# Reading a minibinder's interface with a peroxiredoxin family protein

The starting design is a 63-residue minibinder that rests a helix and part of a beta sheet against its target, a peroxiredoxin family protein from Sulfobacillus thermosulfidooxidans.

Target sequence: MQKVAIIASGENIDSAYKVLNIANAAATMDVQVIVFCTFGGLQMLFKDPQYPMIPLLEPFQDRLKDIPTVKELRESAMEMGVTFIACQMTMDLMGISADDLVDGITTAGATAFMEEALDADSTITF

Starting design: SNDDDNRVRLLSYYIQKVGDGYLLTYIFKDKDGNIVRYRKRFPTEKKAQKVVRFLKYLIKYLN

The predicted pose of the binder on its target:
Amino acid sequence: MQKVAIIASGENIDSAYKVLNIANAAATMDVQVIVFCTFGGLQMLFKDPQYPMIPLLEPFQDRLKDIPTVKELRESAMEMGVTFIACQMTMDLMGISADDLVDGITTAGATAFMEEALDADSTITF
Amino acid sequence: SNDDDNRVRLLSYYIQKVGDGYLLTYIFKDKDGNIVRYRKRFPTEKKAQKVVRFLKYLIKYLN
């Protein structure tokens, strides 16, 4: 089984789409996916992810209703067995508790992520 | 001009009730022309349908 490790750090909705599009696509092909969410990348792990509109997408916001939301993409990824790791340092720094996140999220640091990533066929950052 | 490309295409999918859960089978034609079948099990049909919606989005927008 092939394995992909992803670092998700961007706070904007376009970064979240990049991570989740790639993670879901890999999972549909039976690739094992590990996503390490740090700083802005934690937003997709909240129970109701919130993303302010960004200038790049503002002219196209009506079209966003025609594609899945970040929440929906995270949900399908989790249903396909994508593993999400919440960065422990980010949670401590920003005062985020496990209760703020959806169930099923592993909290860990960079060392735990690197053990997974060193065994991966590819590591991608967004 | 032509819509014949060698991108991945979703050929079919179906959901079957199996035991206490649901089995989603979906069939791709990959860029080399191979027929590849995948199977994923879900506790509810609603969860299987979430994955089907992603498959349709993948084929339409991410190929």
């Amino acid at each position: 089984m092939q394995k992909v490790a992803i670092i998700a750090s961007g706070e904007n909705i376009d970064s979240a789409y990049k991570v989740l599009n790639i993670a879901n696509a890999a999972a549909t092909m039976d690739v094992q996916v590990i996503v390490f969410c740090t700083f802005g990348g934690l937003q997709m792990l909240f129970k109701d992810p919130q993303y302010p509109m960004i200038p790049l997408l503002e002219p196209f916001q009506d079209r966003l209703k025609d594609i899945p939301t970040v929440k929906e993409l995270r949900e399908s990824a989790m249903e396909m067995g994508v593993t999400f790791i919440a960065c422990q340092m980010t949670m401590d720094l920003m005062g985020i508790s496990a209760d703020d996140l959806v169930d099923g999220i592993t909290t860990a640091g960079a060392t735990a992520f690197m053990e997974e990533a060193l065994d991966a066929d590819s590591t991608i950052t967004f | 001009s032509n819509d014949d490309d060698n991108r991945v295409r979703l050929l079919s999918y179906y959901i079957q009730k199996v035991g206490d859960g649901y089995l989603l089978t979906y069939i791709f034609k990959d860029k080399d022309g191979n027929i590849v079948r995948y199977r994923k099990r879900f506790p509810t049909e609603k969860k299987a349908q979430k994955v089907v919606r992603f498959l349709k989005y993948l084929i339409k927008y991410l190929n």

The binder's helix lays Val51, Phe54, Leu55, Tyr57, Tyr61 and Leu62 along a largely uncharged target surface that includes Asn21, Thr28, Ile67, Leu73 and Met80. Earlier in that helix, Lys47 and Lys50 pair with the target's Glu79 and Glu75. From the sheet, Tyr26, Tyr38 and Lys40 meet the target's stretch from Ala27 to Asp30, while Phe42 leans on target Glu79.

All structures and effects described here are computed predictions and may not reflect real binding. Each step makes a substitution in the incumbent, the best design so far.

## The far end of the helix

Step 1. What does Tyr61Arg do near the end of the binder's helix?

Result: Predicted binding is much weaker, and the starting design remains the incumbent. Tyr61 lies against target Ile67, whereas the arginine variant cannot be placed on the target with confidence. An aromatic ring probably covers this nonpolar side chain better than a flexible, charged one can.

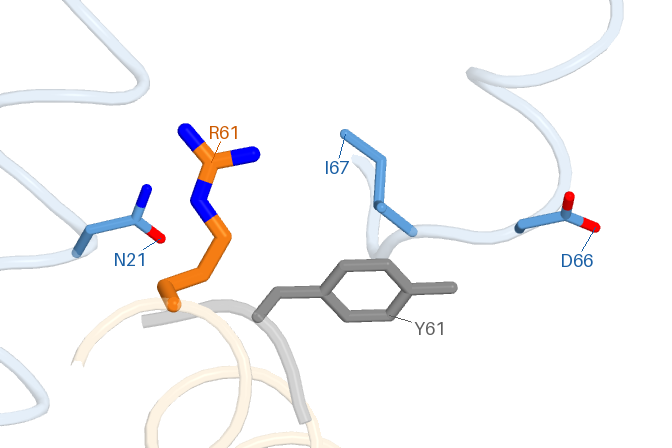
Tyr61Arg beside target Asn21, Asp66 and Ile67, with the old side chain in gray, the new one in orange and target residues in blue. Throughout, dashed lines are the polar contacts of just the one model drawn; some don't hold up in repeat predictions, and the text doesn't count them.

Step 2. One turn back along the helix, how does Tyr57Trp fare?

Result: This variant is expected to be a far weaker binder and is set aside. Tyr57 hydrogen bonds to target Asn21 and nestles against target Ile67, Pro68 and Leu73. With tryptophan, no reliable binding arrangement emerges. The larger ring may fit poorly here, and it lacks tyrosine's hydroxyl.

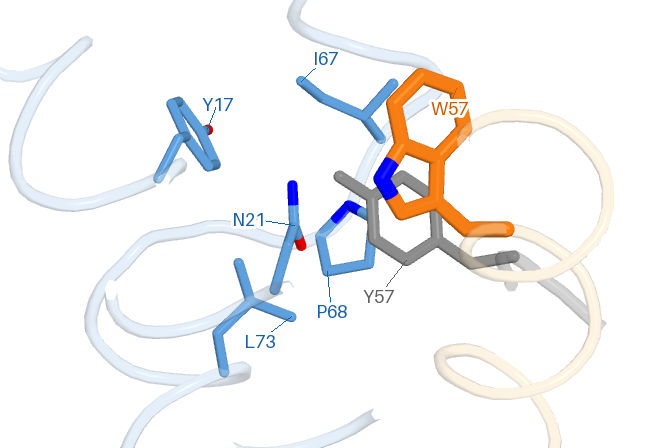
Tyr57Trp among target Tyr17, Asn21, Ile67, Pro68 and Leu73.

## The sheet and the acidic rim

Step 3. What follows from Ile15Val, which trims a side chain in the binder's first strand?

Result: Predicted binding is much stronger, and the Val15 design becomes the incumbent. Neither residue makes steady contact with the target, so the changes appear elsewhere. Binder Val51 now reaches target Glu79 and binder Arg53 meets target Pro68, while binder Lys40 loses its hydrogen bond to the backbone of target Ala27 and its contact with target Met80. The smaller side chain may let the binder settle differently, but the contacts alone do not explain so large a gain.

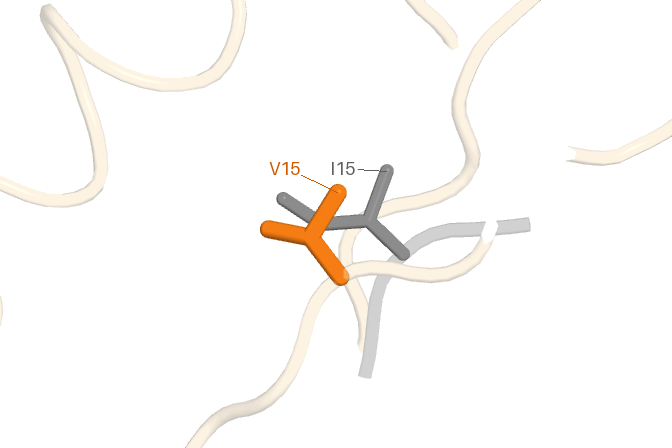
Ile15Val, with no target residue near enough to be drawn.

Step 4. In the third strand, what happens when Tyr38Ser replaces a ring with a small polar group?

Result: Predicted binding is about the same, so Tyr38 stays. The tyrosine rests on target Met29 and Asp30, whereas serine hydrogen bonds to that aspartate. Binder Tyr26 shifts its hydrogen bond from the backbone of target Thr28 to Asp30, and gains contact with target Asp30 and Met80. Meanwhile, binder Phe28 leaves target Thr28, and binder Lys40 loses its salt bridge to target Asp30. The gains and losses appear to cancel.

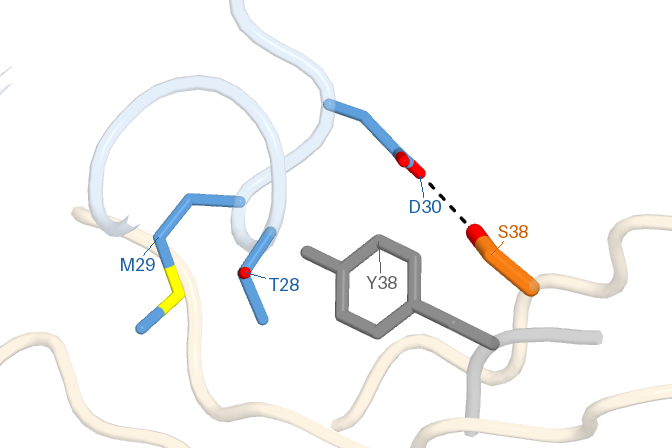
Tyr38Ser next to target Thr28, Met29 and Asp30.

Step 5. How does the binder respond to Lys47Ala, early in its helix?

Result: The variant is expected to bind about as well as the incumbent, which is retained. Lys47 lies against target Glu79 and forms a salt bridge with it, while alanine only grazes it. Charge pairs exposed to water often contribute little, which may be the case here.

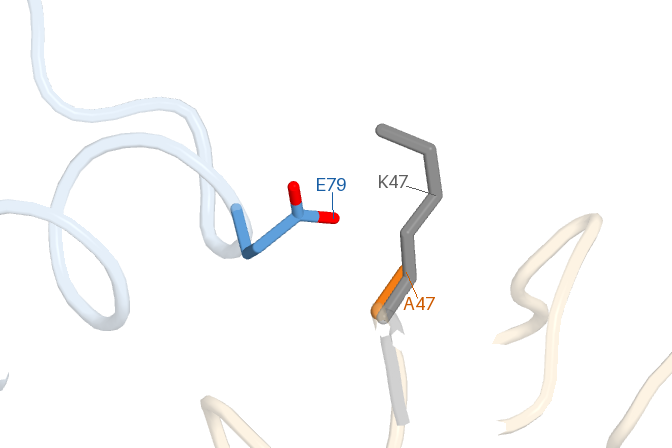
Lys47Ala opposite target Glu79.

Step 6. What comes of Phe28Gln in the binder's second strand?

Result: There is little change in predicted binding, and the substitution is not kept. In the incumbent, binder Phe28 touches target Thr28 and Met29. Glutamine stays against the threonine and hydrogen bonds to it, but gives up the methionine. Elsewhere, binder Lys50 gains contact with target Glu75 and Glu79, and binder Lys40 loses its salt bridge to target Asp30. This spot seems to accept polar and nonpolar contacts alike.

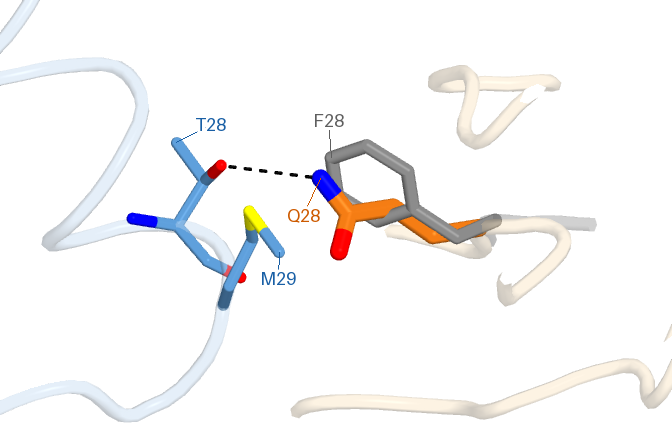
Phe28Gln alongside target Thr28 and Met29.

## Along the face of the helix

Step 7. What is the effect of Val51Arg, near the middle of the binder's helix?

Result: Predicted binding is far weaker, so the incumbent keeps its valine. Val51 fits against target Glu79 and Met80, but the arginine variant has no dependable placement from which to read new contacts. A long, charged side chain is probably hard to accommodate where a compact, nonpolar one meets the methionine.

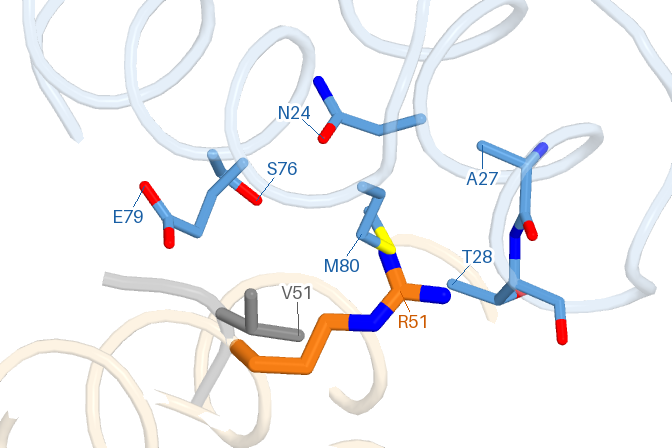
Val51Arg laid onto the incumbent's pose, with target Thr28, Ser76, Glu79 and Met80 among the residues shown.

Step 8. A turn further on, what does Phe54Glu do?

Result: The design is expected to be a much weaker binder and is dropped. Phe54 sits among target Asn24, Ala25, Thr28 and Leu73, and with glutamate the binder's position becomes uncertain. The likely costs are losing the ring's broad nonpolar surface and bringing a carboxylate into a site that offers it no opposite charge.

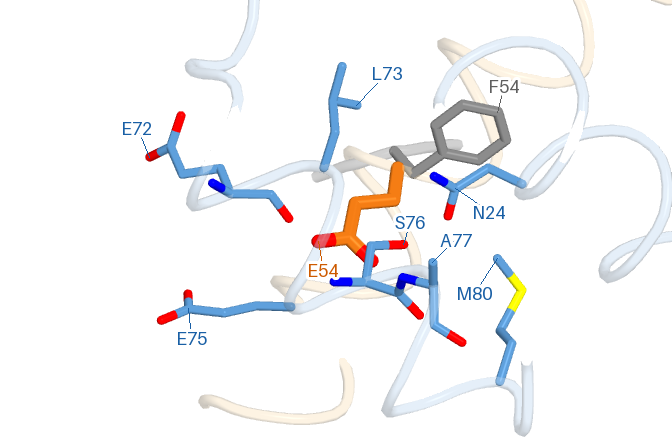
Phe54Glu overlaid on the incumbent's pose, near target residues including Asn24, Leu73, Ser76 and Met80.

Step 9. How does Lys50Thr, a change to a shorter and uncharged side chain, turn out?

Result: Predicted binding holds roughly level, and the incumbent stands. In that design Lys50 only brushes target Glu75, Ser76 and Glu79, while threonine settles against the first two. The lysine seems to have little to lose, and the closer contact brings no evident benefit.

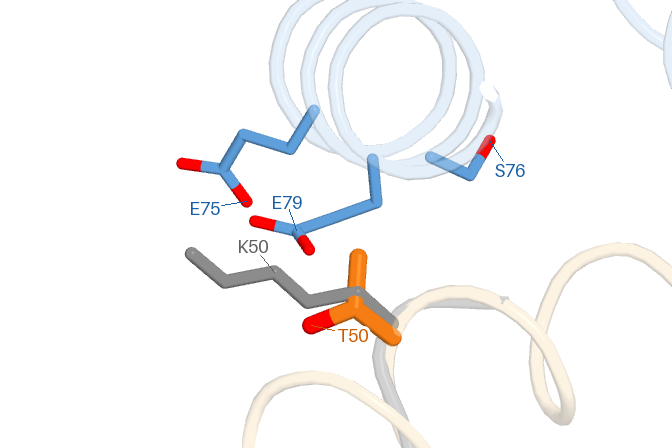
Lys50Thr facing target Glu75, Ser76 and Glu79.

Step 10. What happens with Tyr57Leu, which exchanges an aromatic side chain for a branched aliphatic one?

Result: A far weaker binder is expected, and Tyr57 stays. Leucine still touches target Ile67, Pro68 and Leu73, but loses both the hydrogen bond and the packing with target Asn21. A new contact between binder Lys50 and target Glu79 does not compensate. This suggests that covering the nonpolar patch is only part of the tyrosine's contribution.

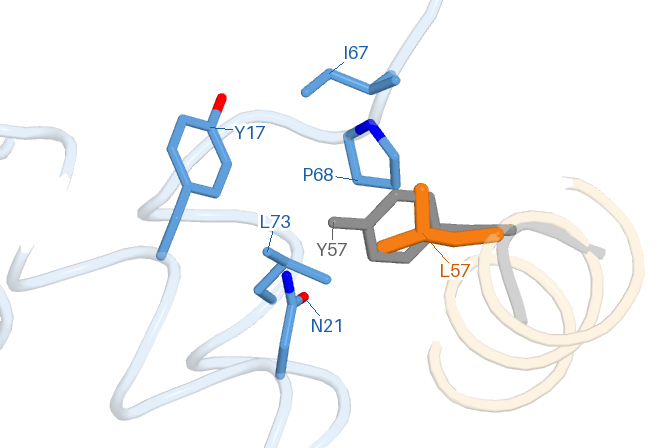
Tyr57Leu with target Tyr17, Asn21, Ile67, Pro68 and Leu73.

Step 11. What does a positive charge do in the middle of the helix, as in Phe54Arg?

Result: Predicted binding is much weaker, leaving the incumbent in place. The ring's contacts with target Asn24, Ala25, Thr28 and Leu73 give way to a complex too uncertain to interpret. Since glutamate fares similarly, the site appears to favor a nonpolar ring over a charge of either sign.

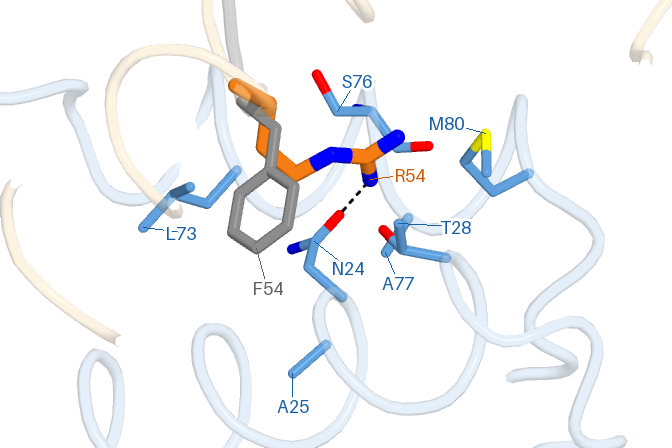
Phe54Arg surrounded by target residues including Asn24, Ala25, Thr28 and Leu73.

Step 12. What is the outcome of Tyr57Phe, which removes only a hydroxyl?

Result: The variant is expected to be a weaker binder and is not carried forward. Phenylalanine preserves the packing with target Asn21, Ile67, Pro68 and Leu73, but cannot form the hydrogen bond to that asparagine. The loss is smaller than with leucine, suggesting that the ring and the hydroxyl each contribute. Tryptophan's result indicates that a bigger ring is no substitute.

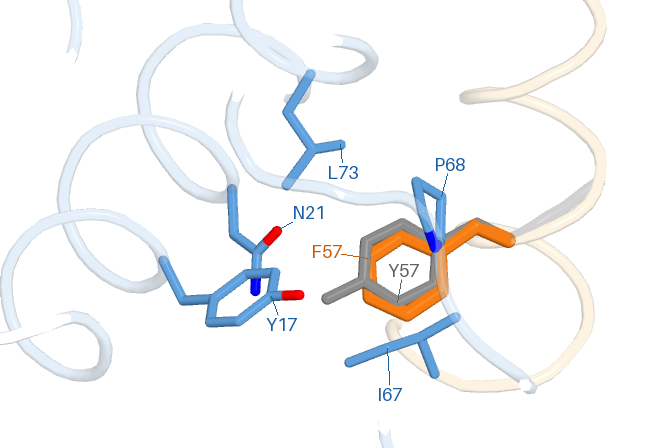
Tyr57Phe amid target Tyr17, Asn21, Ile67, Pro68 and Leu73.

Step 13. At the tip of the helix, how does Leu62Val fare?

Result: Predicted binding is weaker, so leucine is retained. Leu62 rests against target Asn21, whereas valine makes no consistent contact with the target. Shorter reach may be responsible, and valine's branching close to the backbone also tends to suit helices less well.

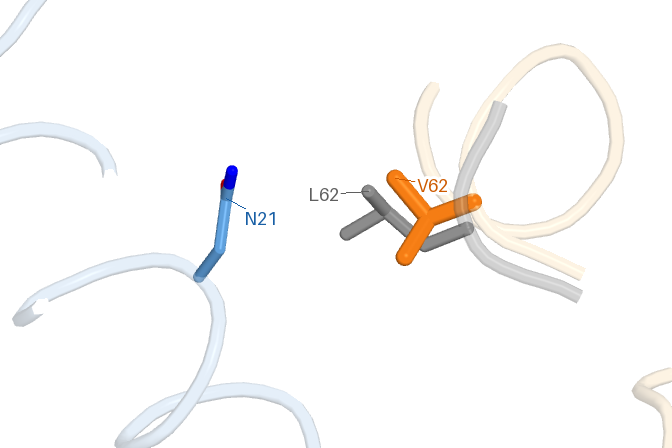
Leu62Val near target Asn21.

## Around the edges of the interface

Step 14. In the binder's second strand, what does Tyr26Arg bring?

Result: This design is expected to be a stronger binder and becomes the incumbent, carrying Arg26 along with Val15. Like tyrosine, arginine lies against target Thr28 and hydrogen bonds to its backbone, but it also forms a salt bridge with target Asp30.

Binder Lys40 gives up its own bridge to that aspartate and regains contact with target Met80. In the helix, Lys50 meets target Glu79 as Val51 leaves it, and Leu55 gains contact with target Thr28. The benefit plausibly comes from adding a complementary charge while preserving the backbone hydrogen bond, though the surrounding shifts may share in it.

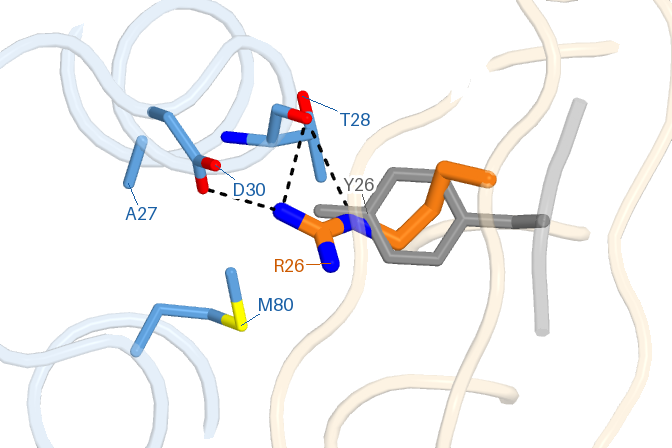
Tyr26Arg beside target Ala27, Thr28, Asp30 and Met80.

Step 15. With Arg26 in the binder, what does Lys47Ala do?

Result: Predicted binding is again essentially unchanged, and Lys47 stays. Alanine keeps a contact with target Glu79 but loses the salt bridge, which binder Lys50 now forms instead. The neighboring lysine may be covering for the missing charge, although the same substitution is tolerated in step 5 without that exchange.

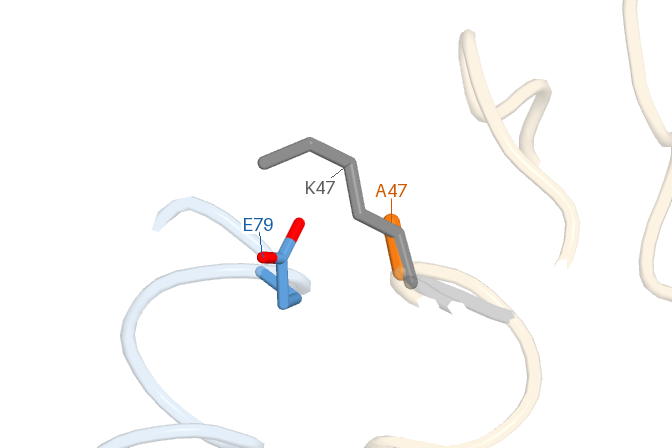
Lys47Ala shown with target Glu79.

Step 16. And how does Leu62Val behave in this incumbent?

Result: Once more a weaker binder is expected, and the substitution is discarded. This time valine touches target Asn21 just as leucine does, so a missing contact cannot explain both outcomes. A less snug fit or valine's lower preference for helices would be consistent with both.

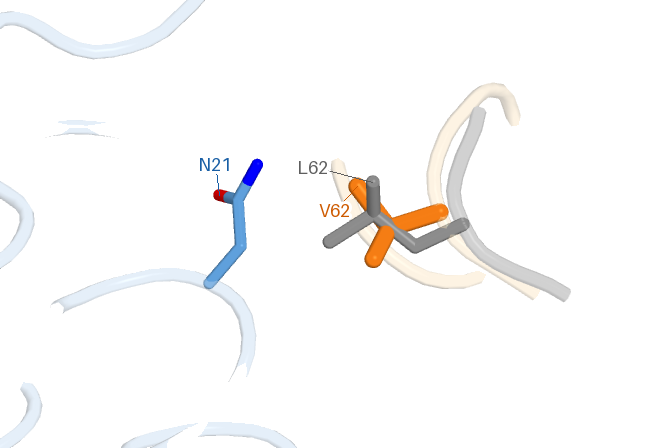
Leu62Val shown with target Asn21.

Step 17. What follows when Tyr38Phe takes a hydroxyl off the binder's third strand?

Result: Predicted binding stays about level, and the incumbent is unchanged. Phenylalanine lies against target Met29 and Asp30, as tyrosine does. Unlike binder Tyr57, Tyr38 makes no hydrogen bond to the target, which probably explains why its hydroxyl is dispensable.

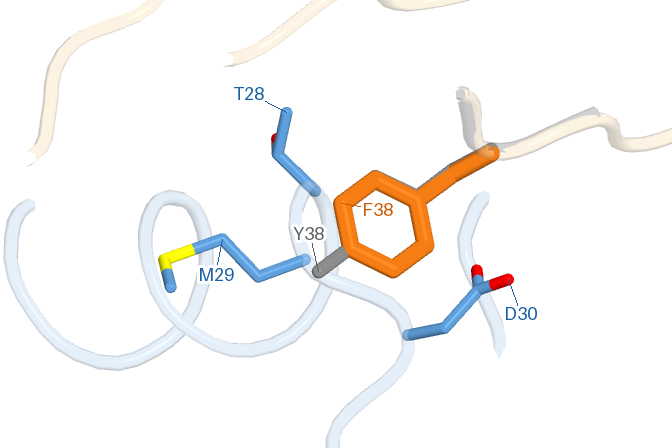
Tyr38Phe beside target Thr28, Met29 and Asp30.

Step 18. What does the same chemical change do in the first strand, as Tyr13Phe?

Result: The variant is expected to bind much as the incumbent does, and Tyr13 is kept. Neither ring has a lasting contact with the target, and removing the hydroxyl seems to have little indirect effect.

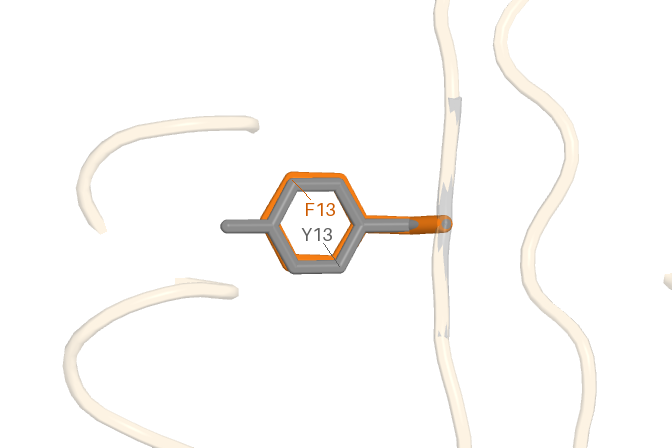
Tyr13Phe, with no target residue close enough to appear.

## The interface as a whole

The best design overall carries Ile15Val and Tyr26Arg. Its interface is modelled with confidence, and it is expected to be a much stronger binder than the starting design.

Final design: SNDDDNRVRLLSYYVQKVGDGYLLTRIFKDKDGNIVRYRKRFPTEKKAQKVVRFLKYLIKYLN

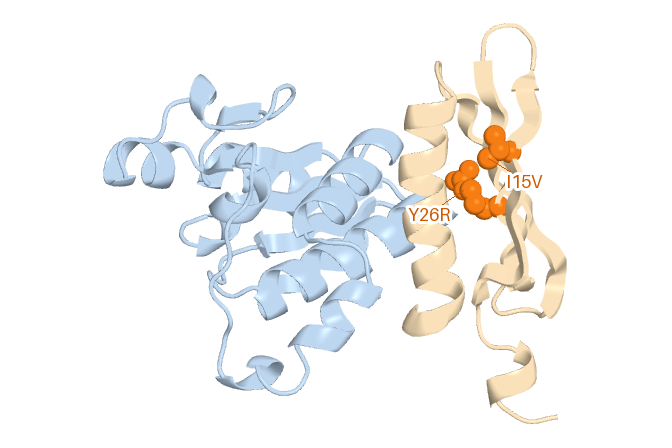
The final complex, with the target in pale blue, the binder in pale orange and the side chains from Ile15Val and Tyr26Arg as orange spheres.

Against this target, the predictions favor a binder helix with an aromatic and nonpolar face. That means compact Val51 against target Met80, the Phe54 ring against target Asn24, Ala25 and Leu73, and Tyr61 over target Ile67. Binder position 57 does best with tyrosine, which covers target Ile67, Pro68 and Leu73 while hydrogen bonding to target Asn21. At binder position 62, leucine is preferred to valine.

In the binder's sheet, the predictions favor arginine at 26, where it engages both the backbone of target Thr28 and the charge of target Asp30. They also favor valine over isoleucine at 15, away from direct contact. Binder positions 13, 28, 38, 47 and 50 tolerate the single substitutions tried. Binder Arg53 pairs with target Glu72 in the final design, but no step tests its contribution.

The changes to avoid, by these predictions, lie along the binder's helix: arginine at 51 or 61, either charge at 54, valine at 62, and tryptophan, leucine or even phenylalanine in place of Tyr57.